# Design review: a minibinder against the putative HNH nuclease YajD

The starting design was a 63-residue minibinder that laid two helices against the putative HNH nuclease YajD. All structures and effects described here are model predictions, and none was checked by experiment.

Target sequence, possibly a single domain: MLNWIRGLIRDNKVHEFYTSPVWRRLQVQILKENHYECERCKRKGLVVKATTVHHKKYLRIHPELALDQDNLESICERCHYDEHHRKKPGFTNEERW

Starting binder: QNPESERSDLKKYYKYMGRQNFLKAAEIMISSNGKMSKSELEAYNTYDSISDKYFEKYFKLIQ

Co-folded model of the target and the binder:
Amino acid sequence: MLNWIRGLIRDNKVHEFYTSPVWRRLQVQILKENHYECERCKRKGLVVKATTVHHKKYLRIHPELALDQDNLESICERCHYDEHHRKKPGFTNEERW
Amino acid sequence: QNPESERSDLKKYYKYMGRQNFLKAAEIMISSNGKMSKSELEAYNTYDSISDKYFEKYFKLIQ
Repeated sequence: MLNWIRGLIRDNKVHEFYTSPVWRRLQVQILKENHYECERCKRKGLVVKATTVHHKKYLRIHPELALDQDNLESICERCHYDEHHRKKPGFTNEERW
Repeated sequence: QNPESERSDLKKYYKYMGRQNFLKAAEIMISSNGKMSKSELEAYNTYDSISDKYFEKYFKLIQ
């Protein structure tokens, strides 16, 4: 598992992880566990539907946490958009998941 | 042992069993690059089925 993910990072193919059956099944598990509610919005006192799951610590920096549920957070479409367009020194937008 | 503690212990157990079997199935799929032998497919289906059964139990407890 970890060697596969590190290979994807080396080859700039991390989108293959996020489209994999392993990730898609894990994503549904986390969404169901959180009752399809955005965890970020919940911390603000809002109830908003979650549509996806993201890594709290970036996959490229922490590939060992790729399947660690403590590193996963259910989020809504707006929070997902904001994460993808958040600027950070030294990272690309395709890794902001 | 109180009922709330038992329910919490059951949640942890079902989630753990679901995840462990999920990870075993995932390892087979990844290591085979999706081209499983007959024995690998049988093992994958076994782990995947066990995982689904335990997650179903878990999701019912957290509804």

On binder helix 1, Phe22 lay across the target's Val22, Arg25, Leu26 and Gln29, while Ala26 and Ile30 covered a nonpolar patch formed by target Met1, Trp4 and Val22. Binder Lys15 paired with target Glu33 and hydrogen-bonded to Gln69, and binder Arg19 reached the backbone of target Leu67. On helix 2, Asp48 and Asp52 formed salt bridges with target Arg25, and Phe55, Tyr58, Phe59 and Ile62 lined the target from Gln29 to His35.

Each mutant was built from and compared with the incumbent, the best design up to that point. All substitutions were in the binder.

## The face around target Gln29 and Glu33

Arg19 to Thr with Phe22 to Met was expected to reduce affinity. Threonine hydrogen-bonded to target Gln69 in place of the Leu67 backbone. Methionine kept target Val22 and Arg25 but gave up Leu26 and Gln29, covering less of the helix than the broad ring had. Either change could have been responsible.

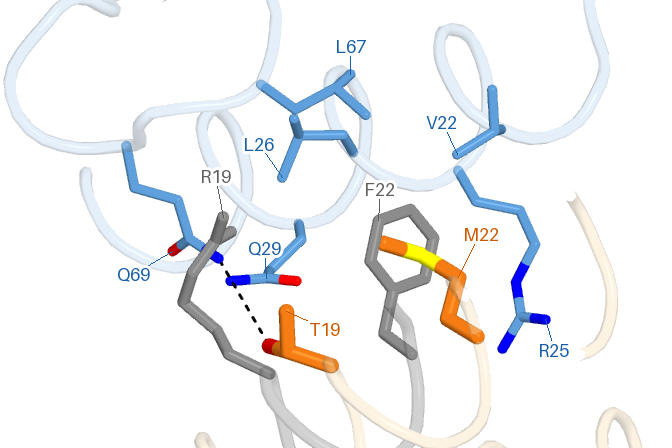
Arg19 to Thr and Phe22 to Met near target Val22, Arg25, Leu26, Gln29, Leu67 and Gln69, with old side chains gray, new ones orange and target residues blue. Here and below, any dashes link polar atoms that lie close in one sampled model; the discussion ignores those that don't recur across predictions.

Phe55 to Asn sharply reduced predicted affinity. The ring had rested on target Gln29, which the short amide hardly reached. Binder Tyr58 and Ile62 also lost interactions with target Glu33, suggesting that packing at position 55 helped seat this end of helix 2.

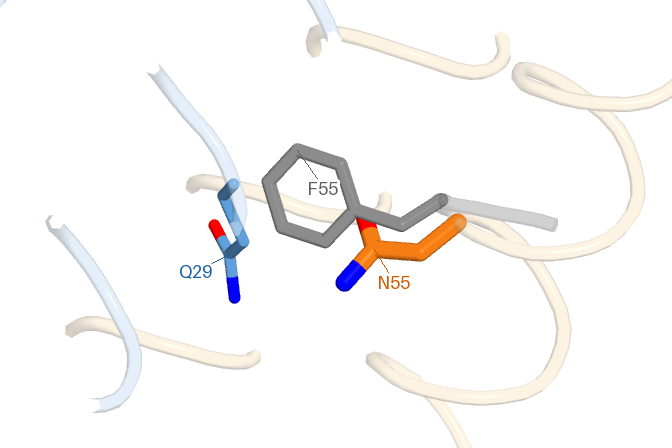
Phe55 to Asn beside target Gln29.

Phe59 to Ser was expected to reduce affinity greatly. Phenylalanine had covered target Gln29, Lys32 and Glu33, whereas serine made no lasting contact. Long polar side chains offer carbon stems for a ring to lie on, and serine was probably too small to use them.

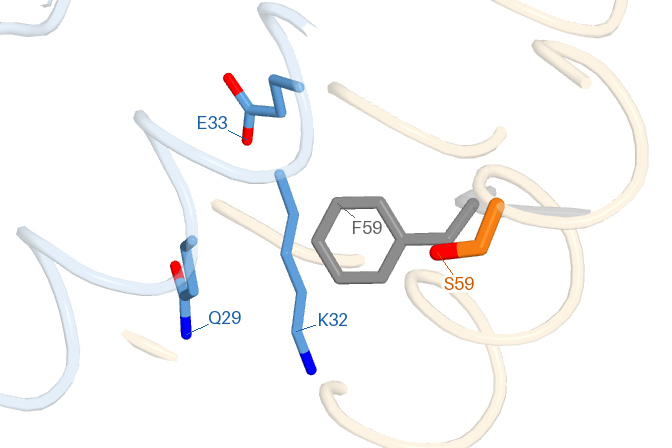
Phe59 to Ser beside target Gln29, Lys32 and Glu33.

For Phe59 to Arg, the prediction was a large reduction in affinity. Arginine still lay against target Lys32 and Glu33 and hydrogen-bonded to Gln29, but brought a positive charge close to Lys32. Binder Lys15 lost both its partners, and Tyr58 its hydrogen bond. Length alone apparently could not replace a neutral ring.

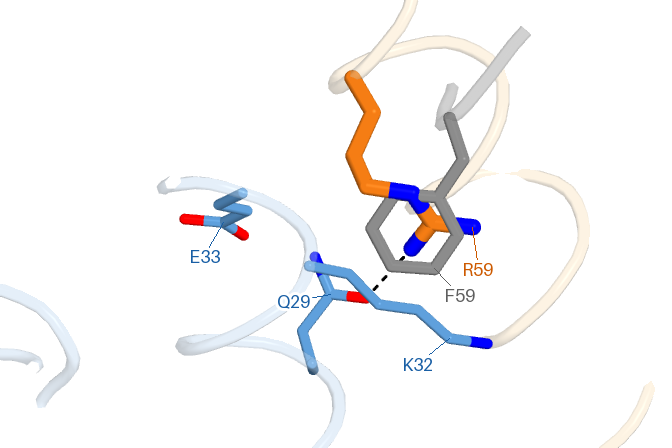
Phe59 to Arg with target Gln29, Lys32 and Glu33.

Phe55 to Arg reduced expected affinity. Arginine retained the packing against target Gln29 and added hydrogen bonds to Gln29 and Gln69, but the binder moved. Its Lys15 left target Glu33 and Gln69 for Asp68 and Asp70, and its Arg19 released target Leu67. The new polar contacts seemingly did not make up for the old arrangement.

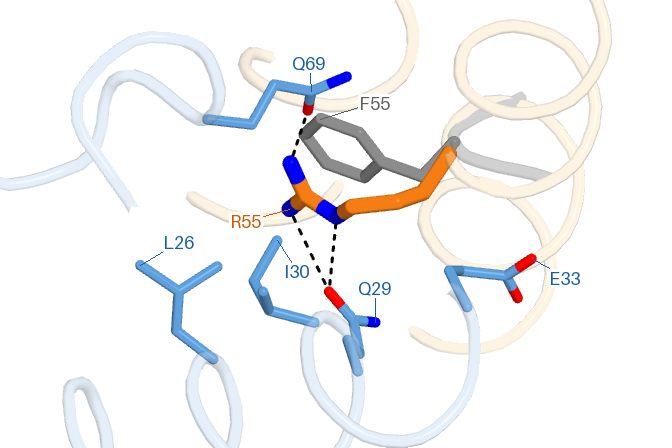
Phe55 to Arg near target Leu26, Gln29, Glu33 and Gln69, with the old binder overlaid on the new pose.

Phe22 to Val with Ile62 to Asp was predicted to reduce affinity severely. The mutant could not be placed reliably on the target, so its contacts were unknown. Valine shrank a central side chain, and aspartate put an acid where isoleucine had touched target Glu33; both were plausible liabilities.

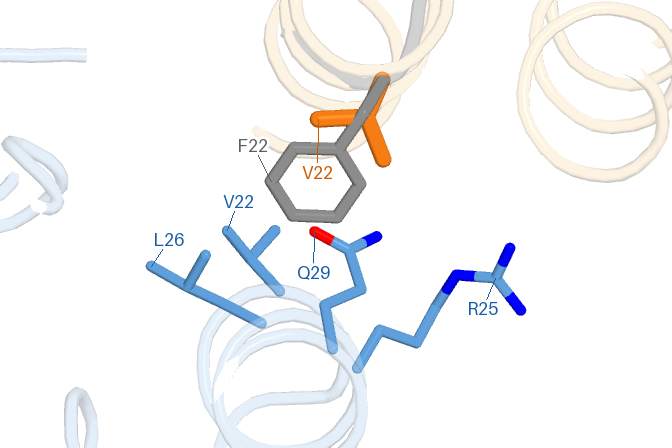
Phe22 to Val, overlaid on the earlier pose, with target Val22, Arg25, Leu26 and Gln29.

Phe22 to Glu brought a steep reduction in modelled affinity, and no dependable binding mode emerged. Although target Arg25 offered a possible partner for an acid, the site also included the nonpolar Val22 and Leu26. This single substitution suggested that hydrophobic cover mattered more here than charge pairing.

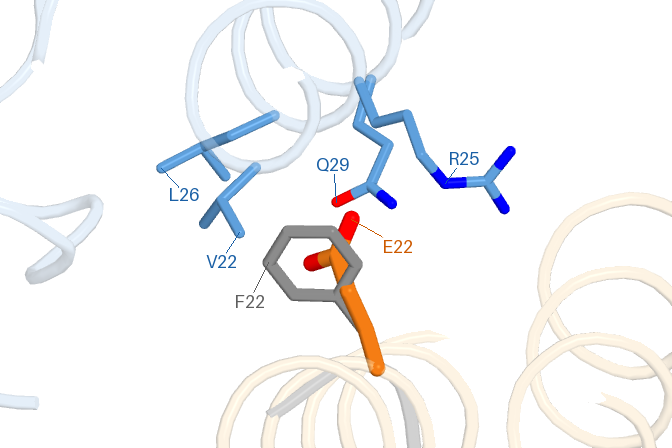
Phe22 to Glu, overlaid on the earlier pose, with target Val22, Arg25, Leu26 and Gln29.

Arg19 to Gln with Phe55 to Met was expected to reduce affinity. Glutamine leaned on target Gln69 and lacked arginine's hydrogen bond to the Leu67 backbone. Methionine met target Gln29 as the ring had, so the visible loss was at binder position 19.

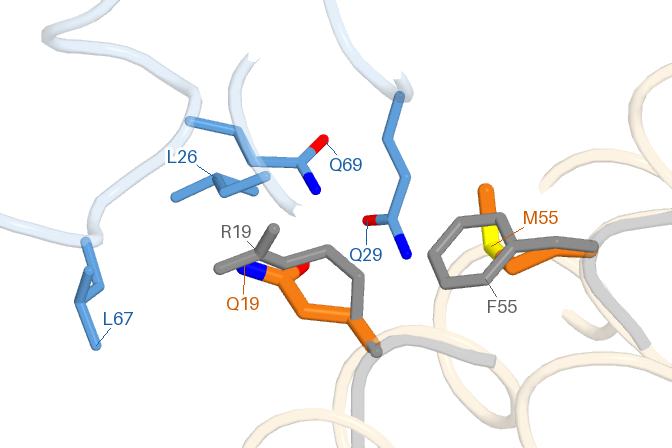
Arg19 to Gln and Phe55 to Met among target Leu26, Gln29, Leu67 and Gln69.

Together, Ala26 to Leu and Tyr58 to Arg strongly reduced predicted affinity. Leucine reached target Arg25 as well as Val22, but arginine only grazed target Glu33, where tyrosine had both packed and hydrogen-bonded. The binder shifted, and its Lys15 lost both partners. An opposite charge near Glu33 had not guaranteed a salt bridge.

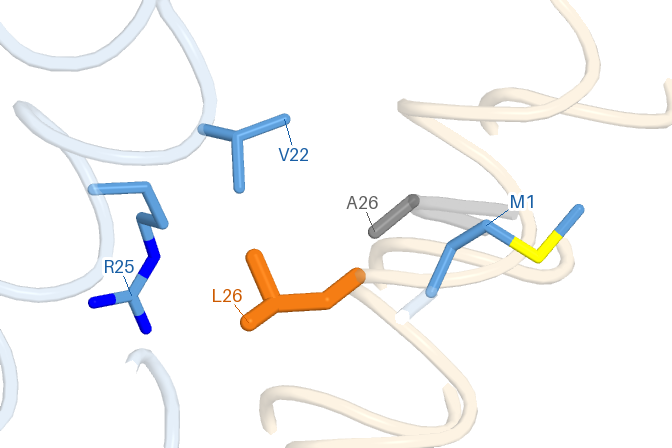
Ala26 to Leu near target Met1, Val22 and Arg25.

Arg19 to Thr with Ile62 to Arg was expected to reduce affinity by a wide margin. No trustworthy complex was obtained to explain it. The pair removed the side chain that had bonded to target Leu67 and the one that had nestled against target Glu33 and His35. The starting design remained the incumbent.

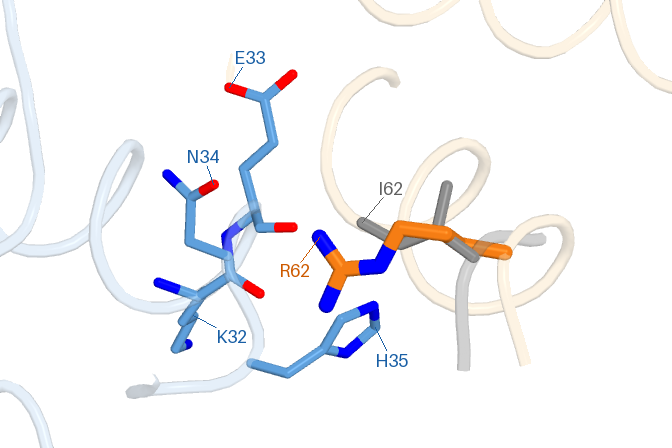
Ile62 to Arg, overlaid on the earlier pose, with target Lys32, Glu33, Asn34 and His35.

Phe55 to Met alone was expected to enhance affinity, and this mutant became the incumbent. Methionine preserved nonpolar contact with target Gln29. Meanwhile, binder Arg19 left target Leu67 to lie on Leu26, hydrogen-bond to Gln29 and pair with Glu33, perhaps because the flexible methionine made room. The result also implicated Arg19 to Gln in the earlier double mutant's loss.

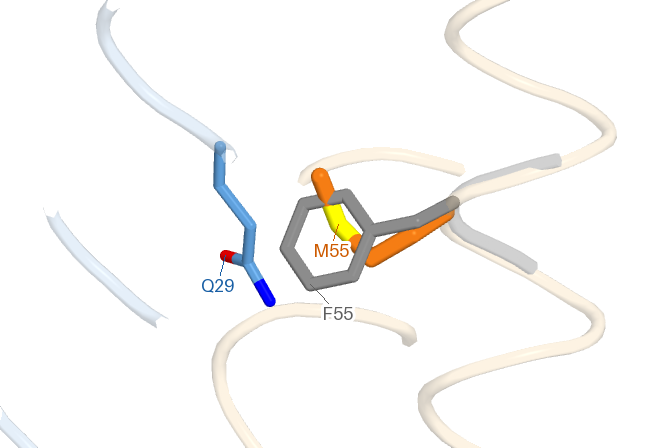
Phe55 to Met beside target Gln29.

## Target Arg25 and the patch around Trp4

Lys15 to Asn with Asp52 to Trp greatly reduced computed affinity. Asparagine scarcely reached lysine's partners, target Glu33 and Gln69. Tryptophan spread over target Arg25, Val28 and Gln29 but could not keep the salt bridge to Arg25, and binder Arg19 lost its new contacts. Added packing apparently did not offset the missing charge pairs.

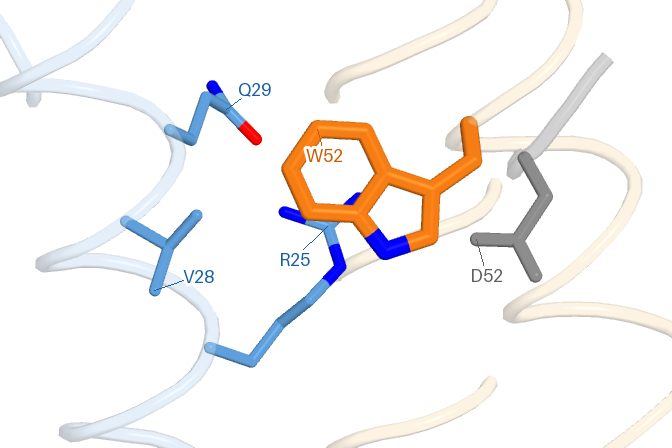
Asp52 to Trp with target Arg25, Val28 and Gln29.

Glu27 to Phe with Asp52 to Gln was expected to reduce affinity sharply, and the binder's placement became uncertain. Glu27 had hydrogen-bonded to the backbone of target Met1, and Asp52 had formed a salt bridge with target Arg25. Neither replacement could reproduce its predecessor's interaction, but their separate costs were unknown.

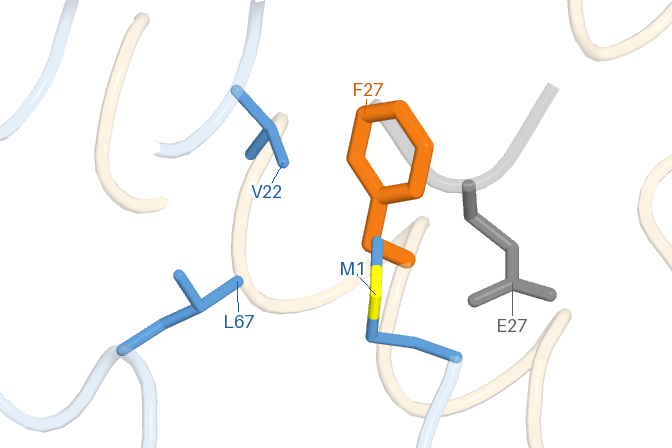
Glu27 to Phe near target Met1, Val22 and Leu67.

Ile30 to Phe with Asp52 to Glu enhanced predicted affinity, and both were carried forward. Where isoleucine had touched target Met1 and Trp4, the ring reached Trp4, Ile5, Phe17, Val22 and Leu67, seemingly filling the hydrophobic patch better. The longer glutamate kept the salt bridge to target Arg25, packed along it and hydrogen-bonded to Gln29. Binder Met29 and Asn33 also gained packing. Neither substitution could be credited alone.

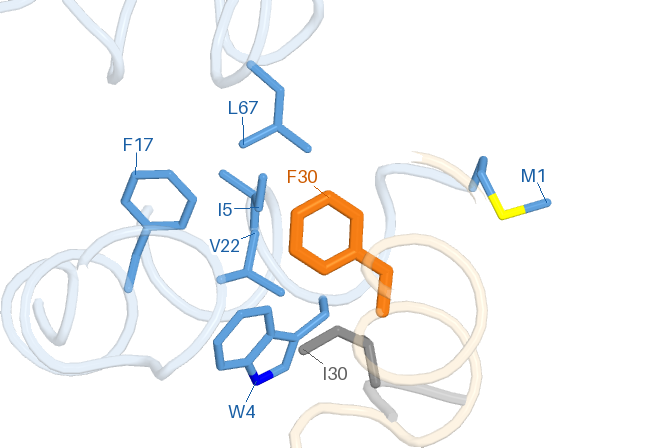
Ile30 to Phe among target Met1, Trp4, Ile5, Phe17, Val22 and Leu67.

With Ala26 to Met and Glu27 to Asp, expected affinity fell steeply. Methionine added target Pro21 to alanine's contact with Val22, while either acid only brushed target Met1. Elsewhere, binder Phe30, Glu52 and Phe59 lost packing against target Phe17, Arg25 and Glu33, respectively. Bulk at position 26 may have disturbed the fit.

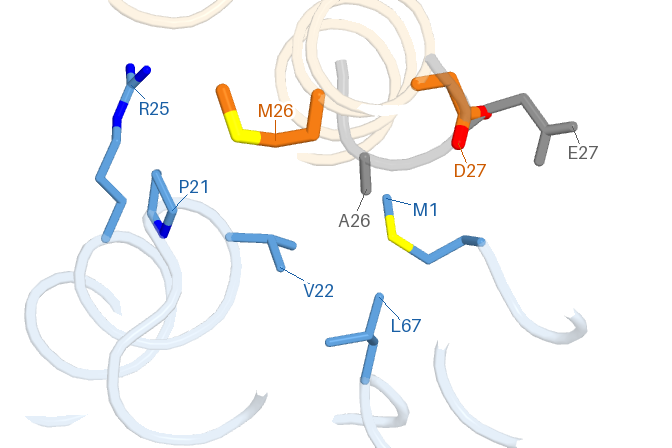
Ala26 to Met and Glu27 to Asp near target Met1, Pro21, Val22, Arg25 and Leu67.

Lys15 to Ala with Asn33 to Tyr was predicted to reduce affinity greatly. Alanine forfeited the salt bridge to target Glu33 and the hydrogen bond to Gln69. In the binder's loop, tyrosine touched target Asn3 and Trp4 but lacked the backbone hydrogen bond that asparagine had made to Trp4. Either loss could have mattered.

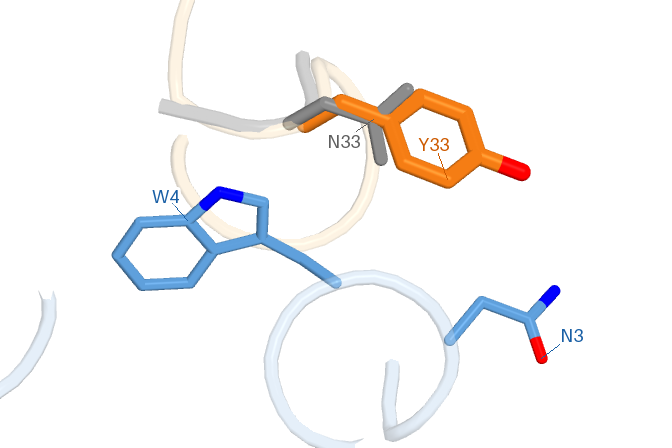
Asn33 to Tyr beside target Asn3 and Trp4.

Glu27 to Leu with Tyr44 to Arg produced a large reduction in modelled affinity. Position 27 stayed marginal to target Met1, and arginine lost tyrosine's faint contact with target Pro21 and Val22. These small changes did not explain so large an effect, although binder Phe30, Asn33 and Glu52 each shed some packing.

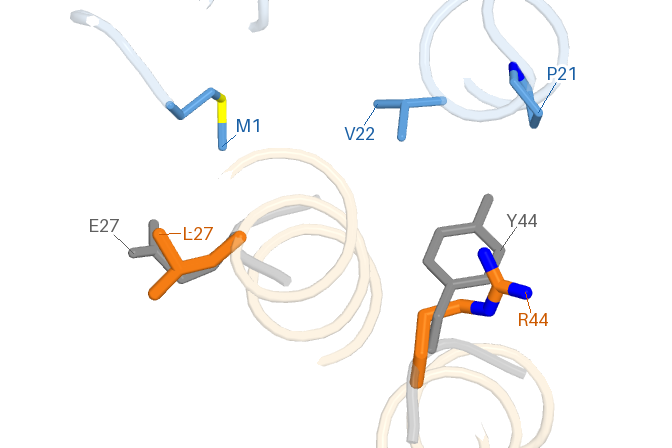
Glu27 to Leu and Tyr44 to Arg near target Met1, Pro21 and Val22.

## The edge at target Lys32

Tyr16 to Ala with Phe59 to Tyr was expected to enhance affinity, and both were kept. Position 16 made no persistent target contact before or after. Tyr59 rested on target Lys32 alone, where phenylalanine had also covered Gln29 and Glu33. Binder Tyr44 settled onto target Pro21 and Val22, while binder Met55 left target Gln29. This mixed exchange gave no clear reason for the gain.

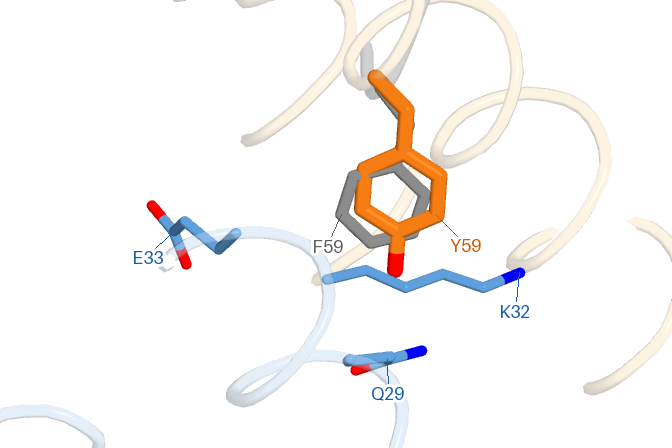
Phe59 to Tyr beside target Gln29, Lys32 and Glu33.

## The interface as a whole

The best design combined Tyr16 to Ala, Ile30 to Phe, Asp52 to Glu, Phe55 to Met and Phe59 to Tyr. Its interface was modelled with confidence, and its predicted affinity far exceeded that of the start.

Final binder: QNPESERSDLKKYYKAMGRQNFLKAAEIMFSSNGKMSKSELEAYNTYDSISEKYMEKYYKLIQ

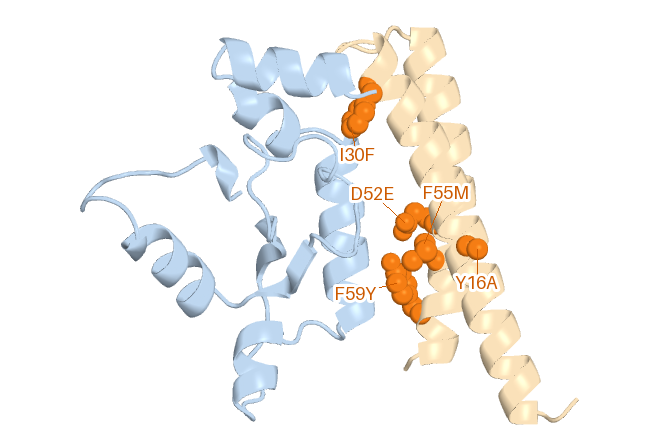
The final complex, with the target pale blue, the binder pale orange and side chains that differ from the start as orange spheres.

The predictions favored hydrophobic anchors on binder helix 1: Phe22 over target Val22, Arg25 and Leu26, and Phe30 among target Met1, Trp4, Ile5, Phe17 and Leu67, with a small Ala26 between them. Binder Met29, Asn33 and Tyr44 extended this cover. On helix 2, they favored flexible, nonpolar Met55, Tyr58 against target Glu33, an aromatic ring at position 59 over target Lys32, and Ile62 by target His35.

The preferred charges complemented the target. Binder Asp48 and Glu52 met target Arg25, binder Glu56 met target Lys32, and binder Lys15 met target Glu33, while the long Arg19 again reached the backbone of target Leu67.

Single substitutions argued against an acid at binder position 22, and against small polar residues or arginine at 55 and 59. Paired substitutions argued, less directly, against shortening Lys15 or Arg19, enlarging Ala26, neutralizing position 52, or placing a charge at 44, 58 or 62.